The target was ribosome hibernation promoting factor from Phycisphaerae.

Target sequence: MQINISTKHTELTPTIEEYALKKANRLTRYFDRTESIELILDKTKNSHEIEIIVTIEHSDPIIARAESTDLYACIDLCIDRATRQLTDHKSKLRDSKHNPPMGGSKP

Starting binder sequence: SELERLKASYLRALRMYKSQIFQYSDDPRIRELVSRALSRVERSNASLEELRRVARRFGRIYRRVRREAEAAAAQ

Folding the sequences together gives this model.
Amino acid sequence: MQINISTKHTELTPTIEEYALKKANRLTRYFDRTESIELILDKTKNSHEIEIIVTIEHSDPIIARAESTDLYACIDLCIDRATRQLTDHKSKLRDSKHNPPMGGSKP
Amino acid sequence: SELERLKASYLRALRMYKSQIFQYSDDPRIRELVSRALSRVERSNASLEELRRVARRFGRIYRRVRREAEAAAAQ
């Protein structure tokens, strides 16, 4: 499991980096099929933009984005959106496991 | 466009897999194969379907090299 933070046109303080890593690490505890997580932080003139990409075993990547003038709020929003997508994905996997396919496969 | 943003996100996912593969394998043949495949889709106007296919391939390579490295460390 690997969690990375990349930056464009901005730098992170150690405090913000630690906050973002802590929030992202919670995602891995909820979803054990996660293979990697990357947060990509960018700043325009007045706005922070964050994209999170989560690679998952046997699935297409989960991609979430957020924008805010407040960096901490942007991190929280992006993580929340990723969490919702992972929760939805986990629910679909649980339903598939509960009702296994009759010899068919799922993408 | 939304399609171009999604393709860029998939290219990022491929780079994430490449980084993990390199972390678990020093095999120059595997490293070159992964690097060449990534460079090819980065320079072409690869379809989303092709990017998904390459991502699935990189995922399989990642899981193989991870498993092999973990097995070697257990000896």

All structures and binding effects described here were computed, not measured.

## Step 1: Gln20Leu and Arg52Gln

In the starting binder, Gln20 on helix 1 hydrogen-bonded to the backbone of target Glu35, and Arg52 on helix 3 formed a salt bridge with target Asp60. Together, the mutations were predicted to be advantageous, and the variant became the reference, the design that later steps built on and were compared with. Leu20 packed against target Gln2, Glu35 and Ser36, while Gln52 only grazed Asp60. Binder Arg63 also reached target His58, and binder Arg66 paired with target Glu57. The added packing may have outweighed the lost polar bonds, but neither mutation was tested alone.

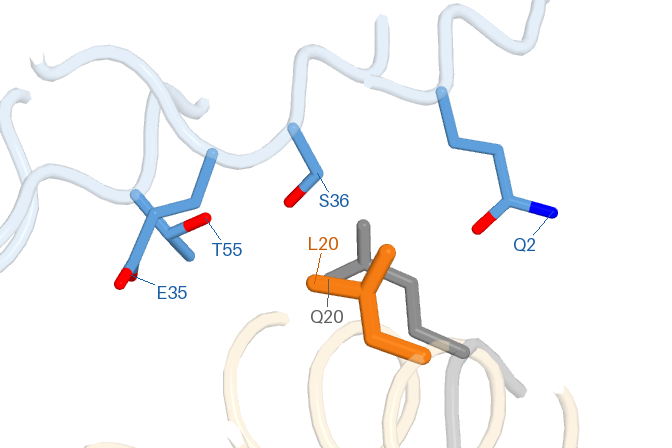
Gln20Leu, with the old side chain in gray, the new one in orange, and target Gln2, Glu35, Ser36 and Thr55 in blue. Dashes in these pictures mark polar contacts in a single prediction; the text goes by what most predictions agree on, which may be fewer bonds.

## Step 2: Tyr10Glu and Ser19Phe

On helix 1, binder Tyr10 rested on target Pro61 and Ile63, and binder Ser19 hydrogen-bonded to target Gln2. The calculation strongly disfavored the pair, and it was dropped. The variant could not be placed reliably on the target. A carboxylate would plausibly suit that nonpolar patch poorly, especially near target Asp60, though Phe19 could also have been responsible.

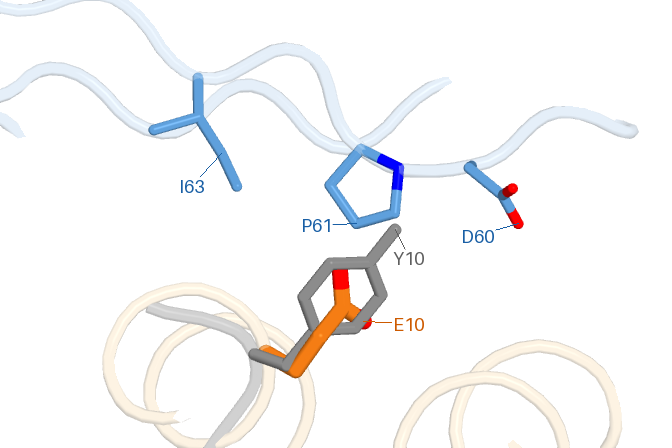
Tyr10Glu, overlaid on the earlier design's pose, with target Asp60, Pro61 and Ile63.

## Step 3: Leu6Ile

Binder Leu6, on helix 1, only brushed target Ile63 and Arg65. Its replacement was predicted to diminish binding sharply, so leucine stayed. Ile6 still skimmed Arg65, but packing shifted elsewhere, with binder Met16 losing target Ile37 and binder Leu20 losing target Ser36. A β-branched side chain may have unsettled this part of the helix, although the contacts did not explain so large an effect.

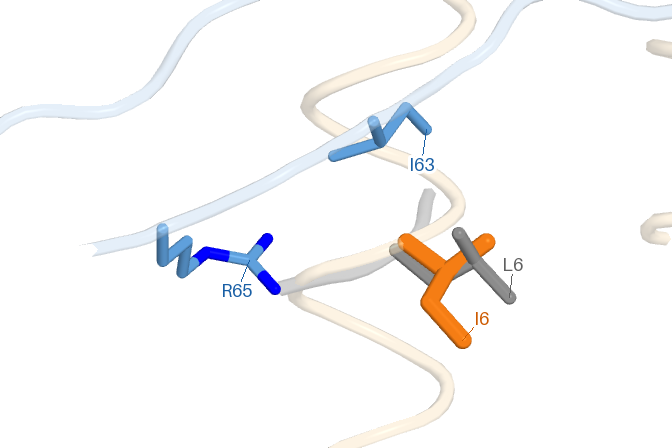
Leu6Ile beside target Ile63 and Arg65.

## Step 4: Ala55Tyr

Binder Ala55, on helix 3, had no lasting contact with the target. The mutation was expected to help, and this design became the reference. Tyr55 lay against target Thr55, Asp60 and Pro61, where a strand gives way to a loop. Its ring probably filled space that alanine could not reach, offsetting some packing lost by binder Tyr10, Ala13 and Met16.

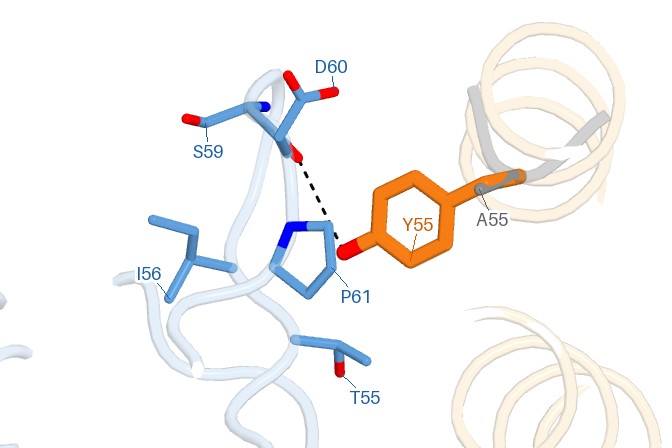
Ala55Tyr with target Thr55, Ile56, Ser59, Asp60 and Pro61.

## Step 5: Tyr17Arg

Binder Tyr17, on helix 1, hydrogen-bonded to target Glu35 and leaned on both Glu35 and Thr55. Arginine was predicted to boost binding and was carried into the new reference. It formed a salt bridge with Glu35, which binder Arg63 gave up, and a hydrogen bond to the backbone of target Ile56. A long, positive side chain apparently served both the acid and the backbone. Binder Ala13 and Met16 also regained their packing on target Pro61 and Ile37, respectively.

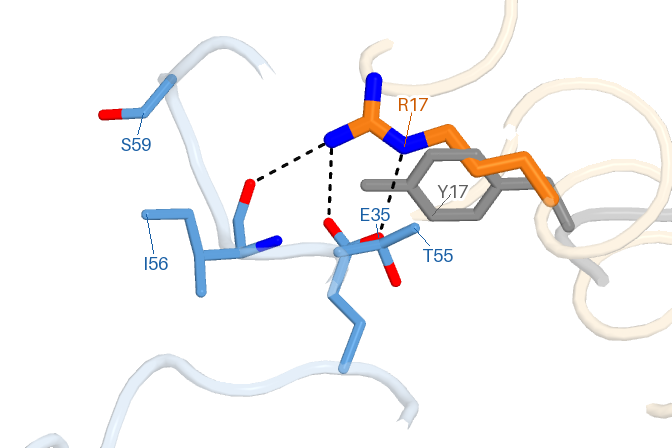
Tyr17Arg with target Glu35, Thr55, Ile56 and Ser59.

## Step 6: Leu20Tyr

Binder Leu20 sat against target Gln2 and Glu35. The predicted effect of tyrosine was negative, and the reference was unchanged. Tyr20 kept those partners, added packing on target Met1 and hydrogen-bonded to its backbone. These gains did not explain the result, though a bulky ring may have fitted less comfortably than leucine.

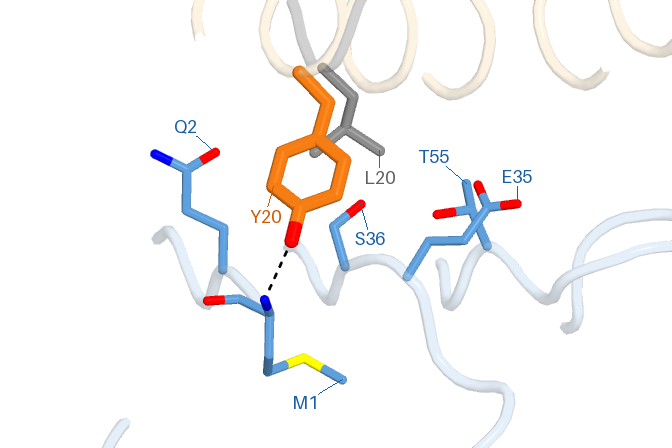
Leu20Tyr with target Met1, Gln2, Glu35 and Ser36.

## Step 7: Leu6Met

Binder Leu6 still lay at the fringe of target Ile63 and Arg65. Methionine was predicted to be tolerated but was not adopted. It touched the same residues just as lightly and, lacking isoleucine's β-branch, presumably sat easily in the helix.

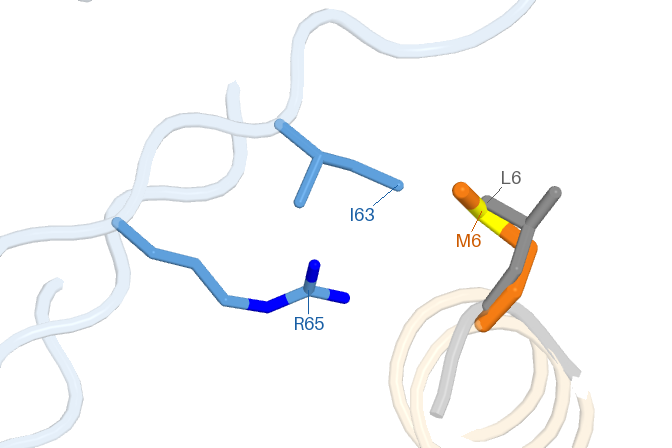
Leu6Met beside target Ile63 and Arg65.

## Step 8: Met16Tyr

From helix 1, binder Met16 spread across target strand residues Ser36, Ile37, Glu38, Ile53 and Thr55. The mutation was predicted to be highly damaging and was discarded. Tyr16 retained only Ser36, while binder Ala13 came away from target Pro61 and binder Leu20 from target Glu35. The rigid ring probably could not follow the surface as flexible methionine had, and so displaced its neighbors.

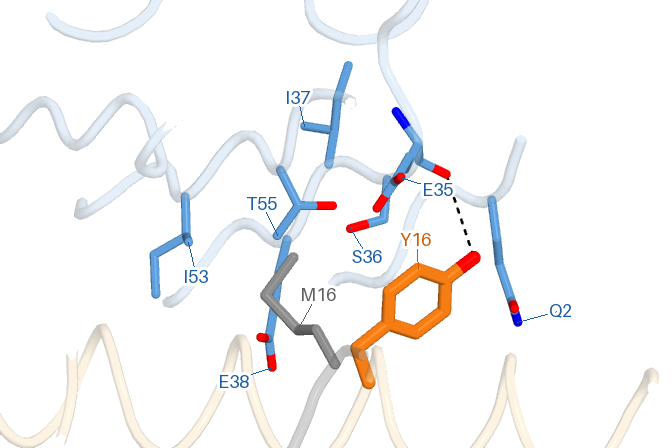
Met16Tyr with target Ser36, Ile37, Glu38, Ile53 and Thr55.

## Step 9: Leu20Ile and Arg56His

Binder Leu20 contacted target Gln2 and Glu35, and binder Arg56, on helix 3, was salt-bridged to target Asp60. The calculation was indifferent to the pair, so the reference stood. Ile20 kept leucine's partners. His56 packed on target Ser59 and Asp60, and both it and binder Tyr10 hydrogen-bonded to Asp60. Each replacement seemed to offer a comparable fit, though opposing effects could have canceled.

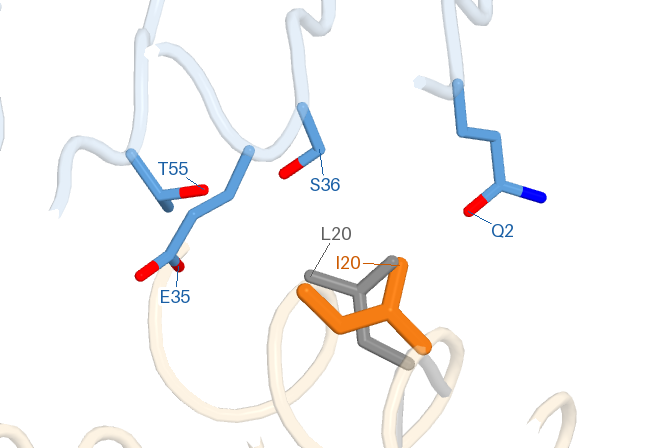
Leu20Ile with target Gln2, Glu35, Ser36 and Thr55.

## Step 10: Leu6Tyr

Binder Leu6 made only glancing contact with target Ile63 and Arg65. Tyrosine was expected neither to help nor to hurt, and was not kept. It packed on Ile63, and binder Tyr10 engaged target Asp60 as binder Arg56 lost its salt bridge there. This edge position apparently had room for a ring without benefiting from one.

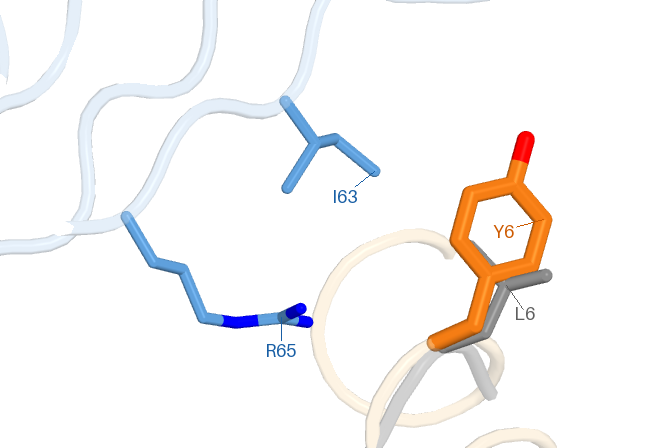
Leu6Tyr beside target Ile63 and Arg65.

## Step 11: Arg56Gly

Binder Arg56 formed an ion pair with target Asp60. Removing the side chain had no clear predicted effect, and the reference retained arginine. Gly56 made no persistent target contact, suggesting that the salt bridge contributed little, as is common when water competes for the charges.

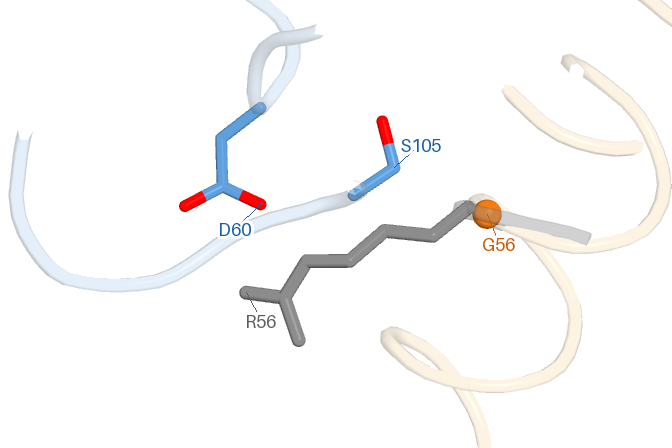
Arg56Gly with target Asp60 and Ser105.

## Step 12: Arg5His

Binder Arg5, on helix 1, packed against target Arg65 despite their like charges and made a backbone hydrogen bond with it. Histidine was predicted to leave binding about the same and was set aside. His5 scarcely reached Arg65, so relief from repulsion may have balanced the lost contact.

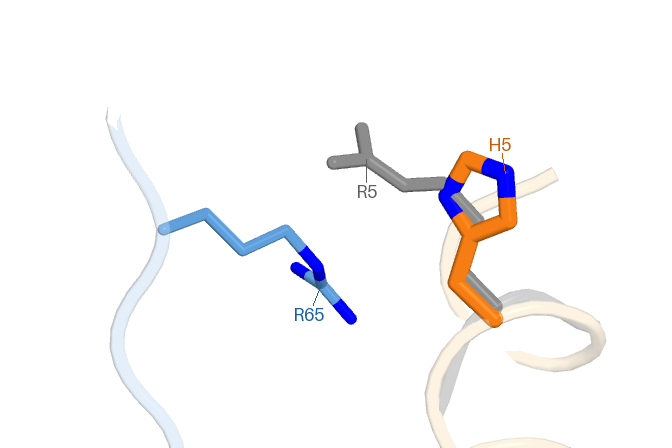
Arg5His beside target Arg65.

## Step 13: Glu2Asp

Near the start of helix 1, binder Glu2 just grazed target Arg65. The predicted effect was neutral, and glutamate remained. The shorter Asp2 had no stable target partner, but there had probably been little to lose.

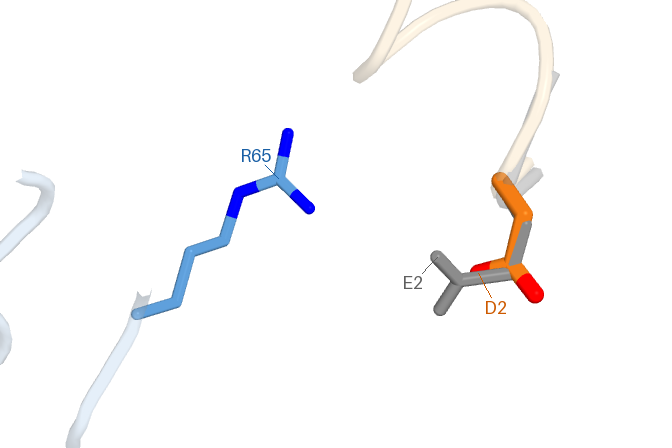
Glu2Asp beside target Arg65.

## Step 14: Leu6Phe and Ser19Ile

Binder Leu6 lightly touched target Ile63 and Arg65, and binder Ser19 by now only skimmed target Gln2. The combination was expected to hurt and was not carried forward. Phe6 packed on Ile63 and Ile19 on Gln2, but binder Met16 traded target Ile37 and Ile53 for Gln2 and Asn4, and binder Arg12 lost packing on target Glu38. Weaker central packing was a plausible cause. Since tyrosine had been tolerated at position 6, suspicion fell more on Ile19, which was not tested alone.

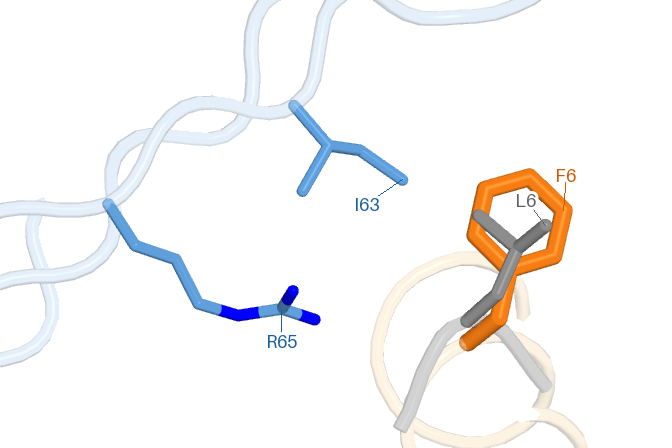
Leu6Phe beside target Ile63 and Arg65.

## Step 15: Arg12Leu

Binder Arg12, on helix 1, lay over target Glu38, Ile40 and Ile53, forming a salt bridge with Glu38 while close to the like charge of target Lys8. Leucine was predicted to be tolerated, and the reference did not change. Leu12 kept the packing on the isoleucines, suggesting that nonpolar cover mattered here and that the attraction and repulsion had roughly canceled.

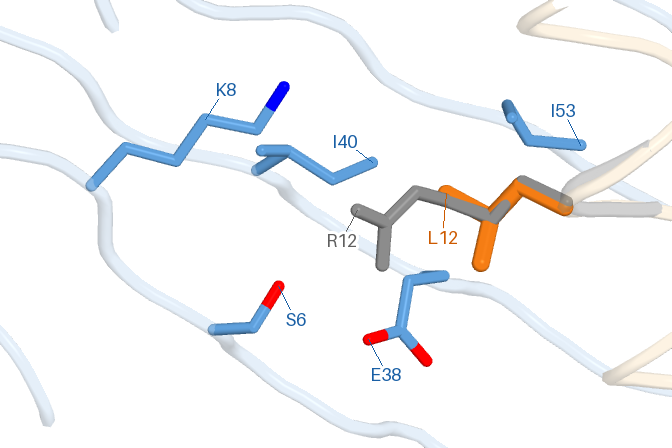
Arg12Leu with target Lys8, Glu38, Ile40 and Ile53.

## Step 16: Arg12Ile and Gln23Met

Binder Arg12 paired with target Glu38 and covered Ile40 and Ile53, while binder Gln23 hardly reached target Gln2. The calculation neither favored nor disfavored the mutations, and they were left out. Ile12 packed on the same isoleucines, again suggesting that the charge was dispensable. Met23 settled against Gln2 without evident benefit.

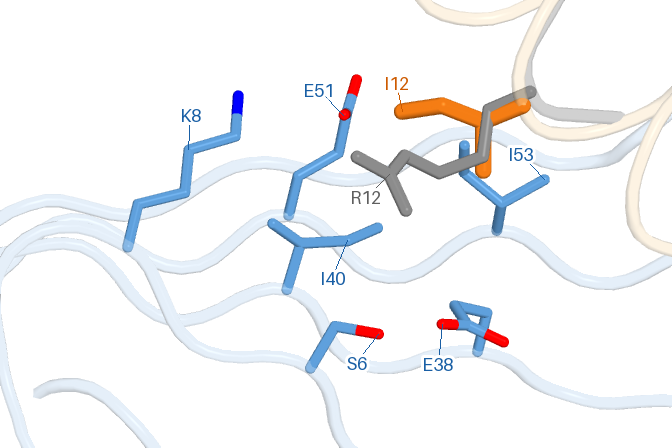
Arg12Ile with target Lys8, Glu38, Ile40 and Ile53.

## Step 17: Arg5Glu and Tyr55Glu

Binder Arg5 rested against target Arg65, and binder Tyr55 covered target Thr55, Asp60 and Pro61. The predicted effect was strongly negative, and the variant was rejected. No dependable bound arrangement emerged. Losing the ring and placing an acid near Asp60 seemed the likelier cause, but a contribution from Glu5 could not be excluded.

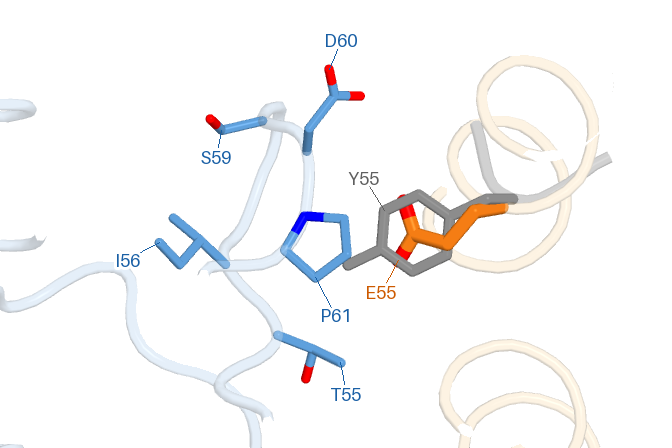
Tyr55Glu with target Thr55, Ile56, Ser59, Asp60 and Pro61.

## Final design and what the predictions favored

The best design was the reference from step 5, carrying Tyr17Arg, Gln20Leu, Arg52Gln and Ala55Tyr. Its interface was modeled with confidence, and it was predicted to bind far better than the starting binder.

Final binder sequence: SELERLKASYLRALRMRKSLIFQYSDDPRIRELVSRALSRVERSNASLEELQRVYRRFGRIYRRVRREAEAAAAQ

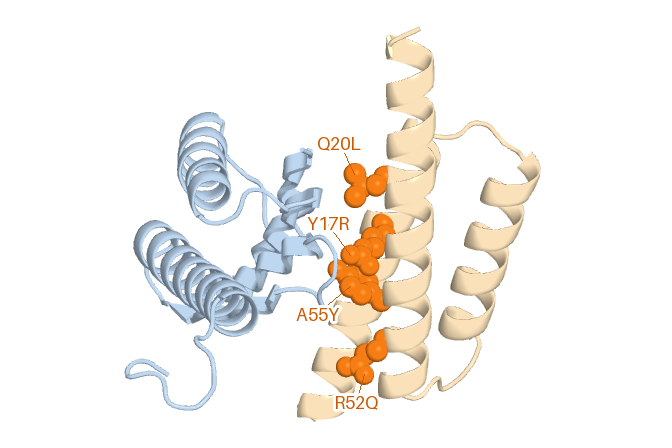
The final complex, with the target in pale blue, the binder in pale orange and the side chains that differ from the start as orange spheres.

The predictions favored a binder that laid helix 1 across the target's strands and brought helix 3 against the loop from Glu57 to Pro61. They supported flexible, nonpolar methionine at binder position 16 over target Ile37 and Ile53, arginine at 17 for target Glu35 and the Ile56 backbone, and tyrosine at 55 against target Thr55, Asp60 and Pro61. Binder position 20 suited a medium-sized aliphatic residue, and position 12 accepted arginine, leucine or isoleucine over target Ile40 and Ile53. The best design also kept binder Tyr10 on target Pro61, and binder Ser9, never varied, hydrogen-bonded to target Glu51 and Arg65. The charges at binder positions 5, 12 and 56 appeared optional.

The calculation disfavored tyrosine at binder positions 16 and 20, and isoleucine at 6. With less certainty, since these came only in paired mutations, it also argued against glutamate at 10 or 55, near target Asp60, and bulky nonpolar residues at 19.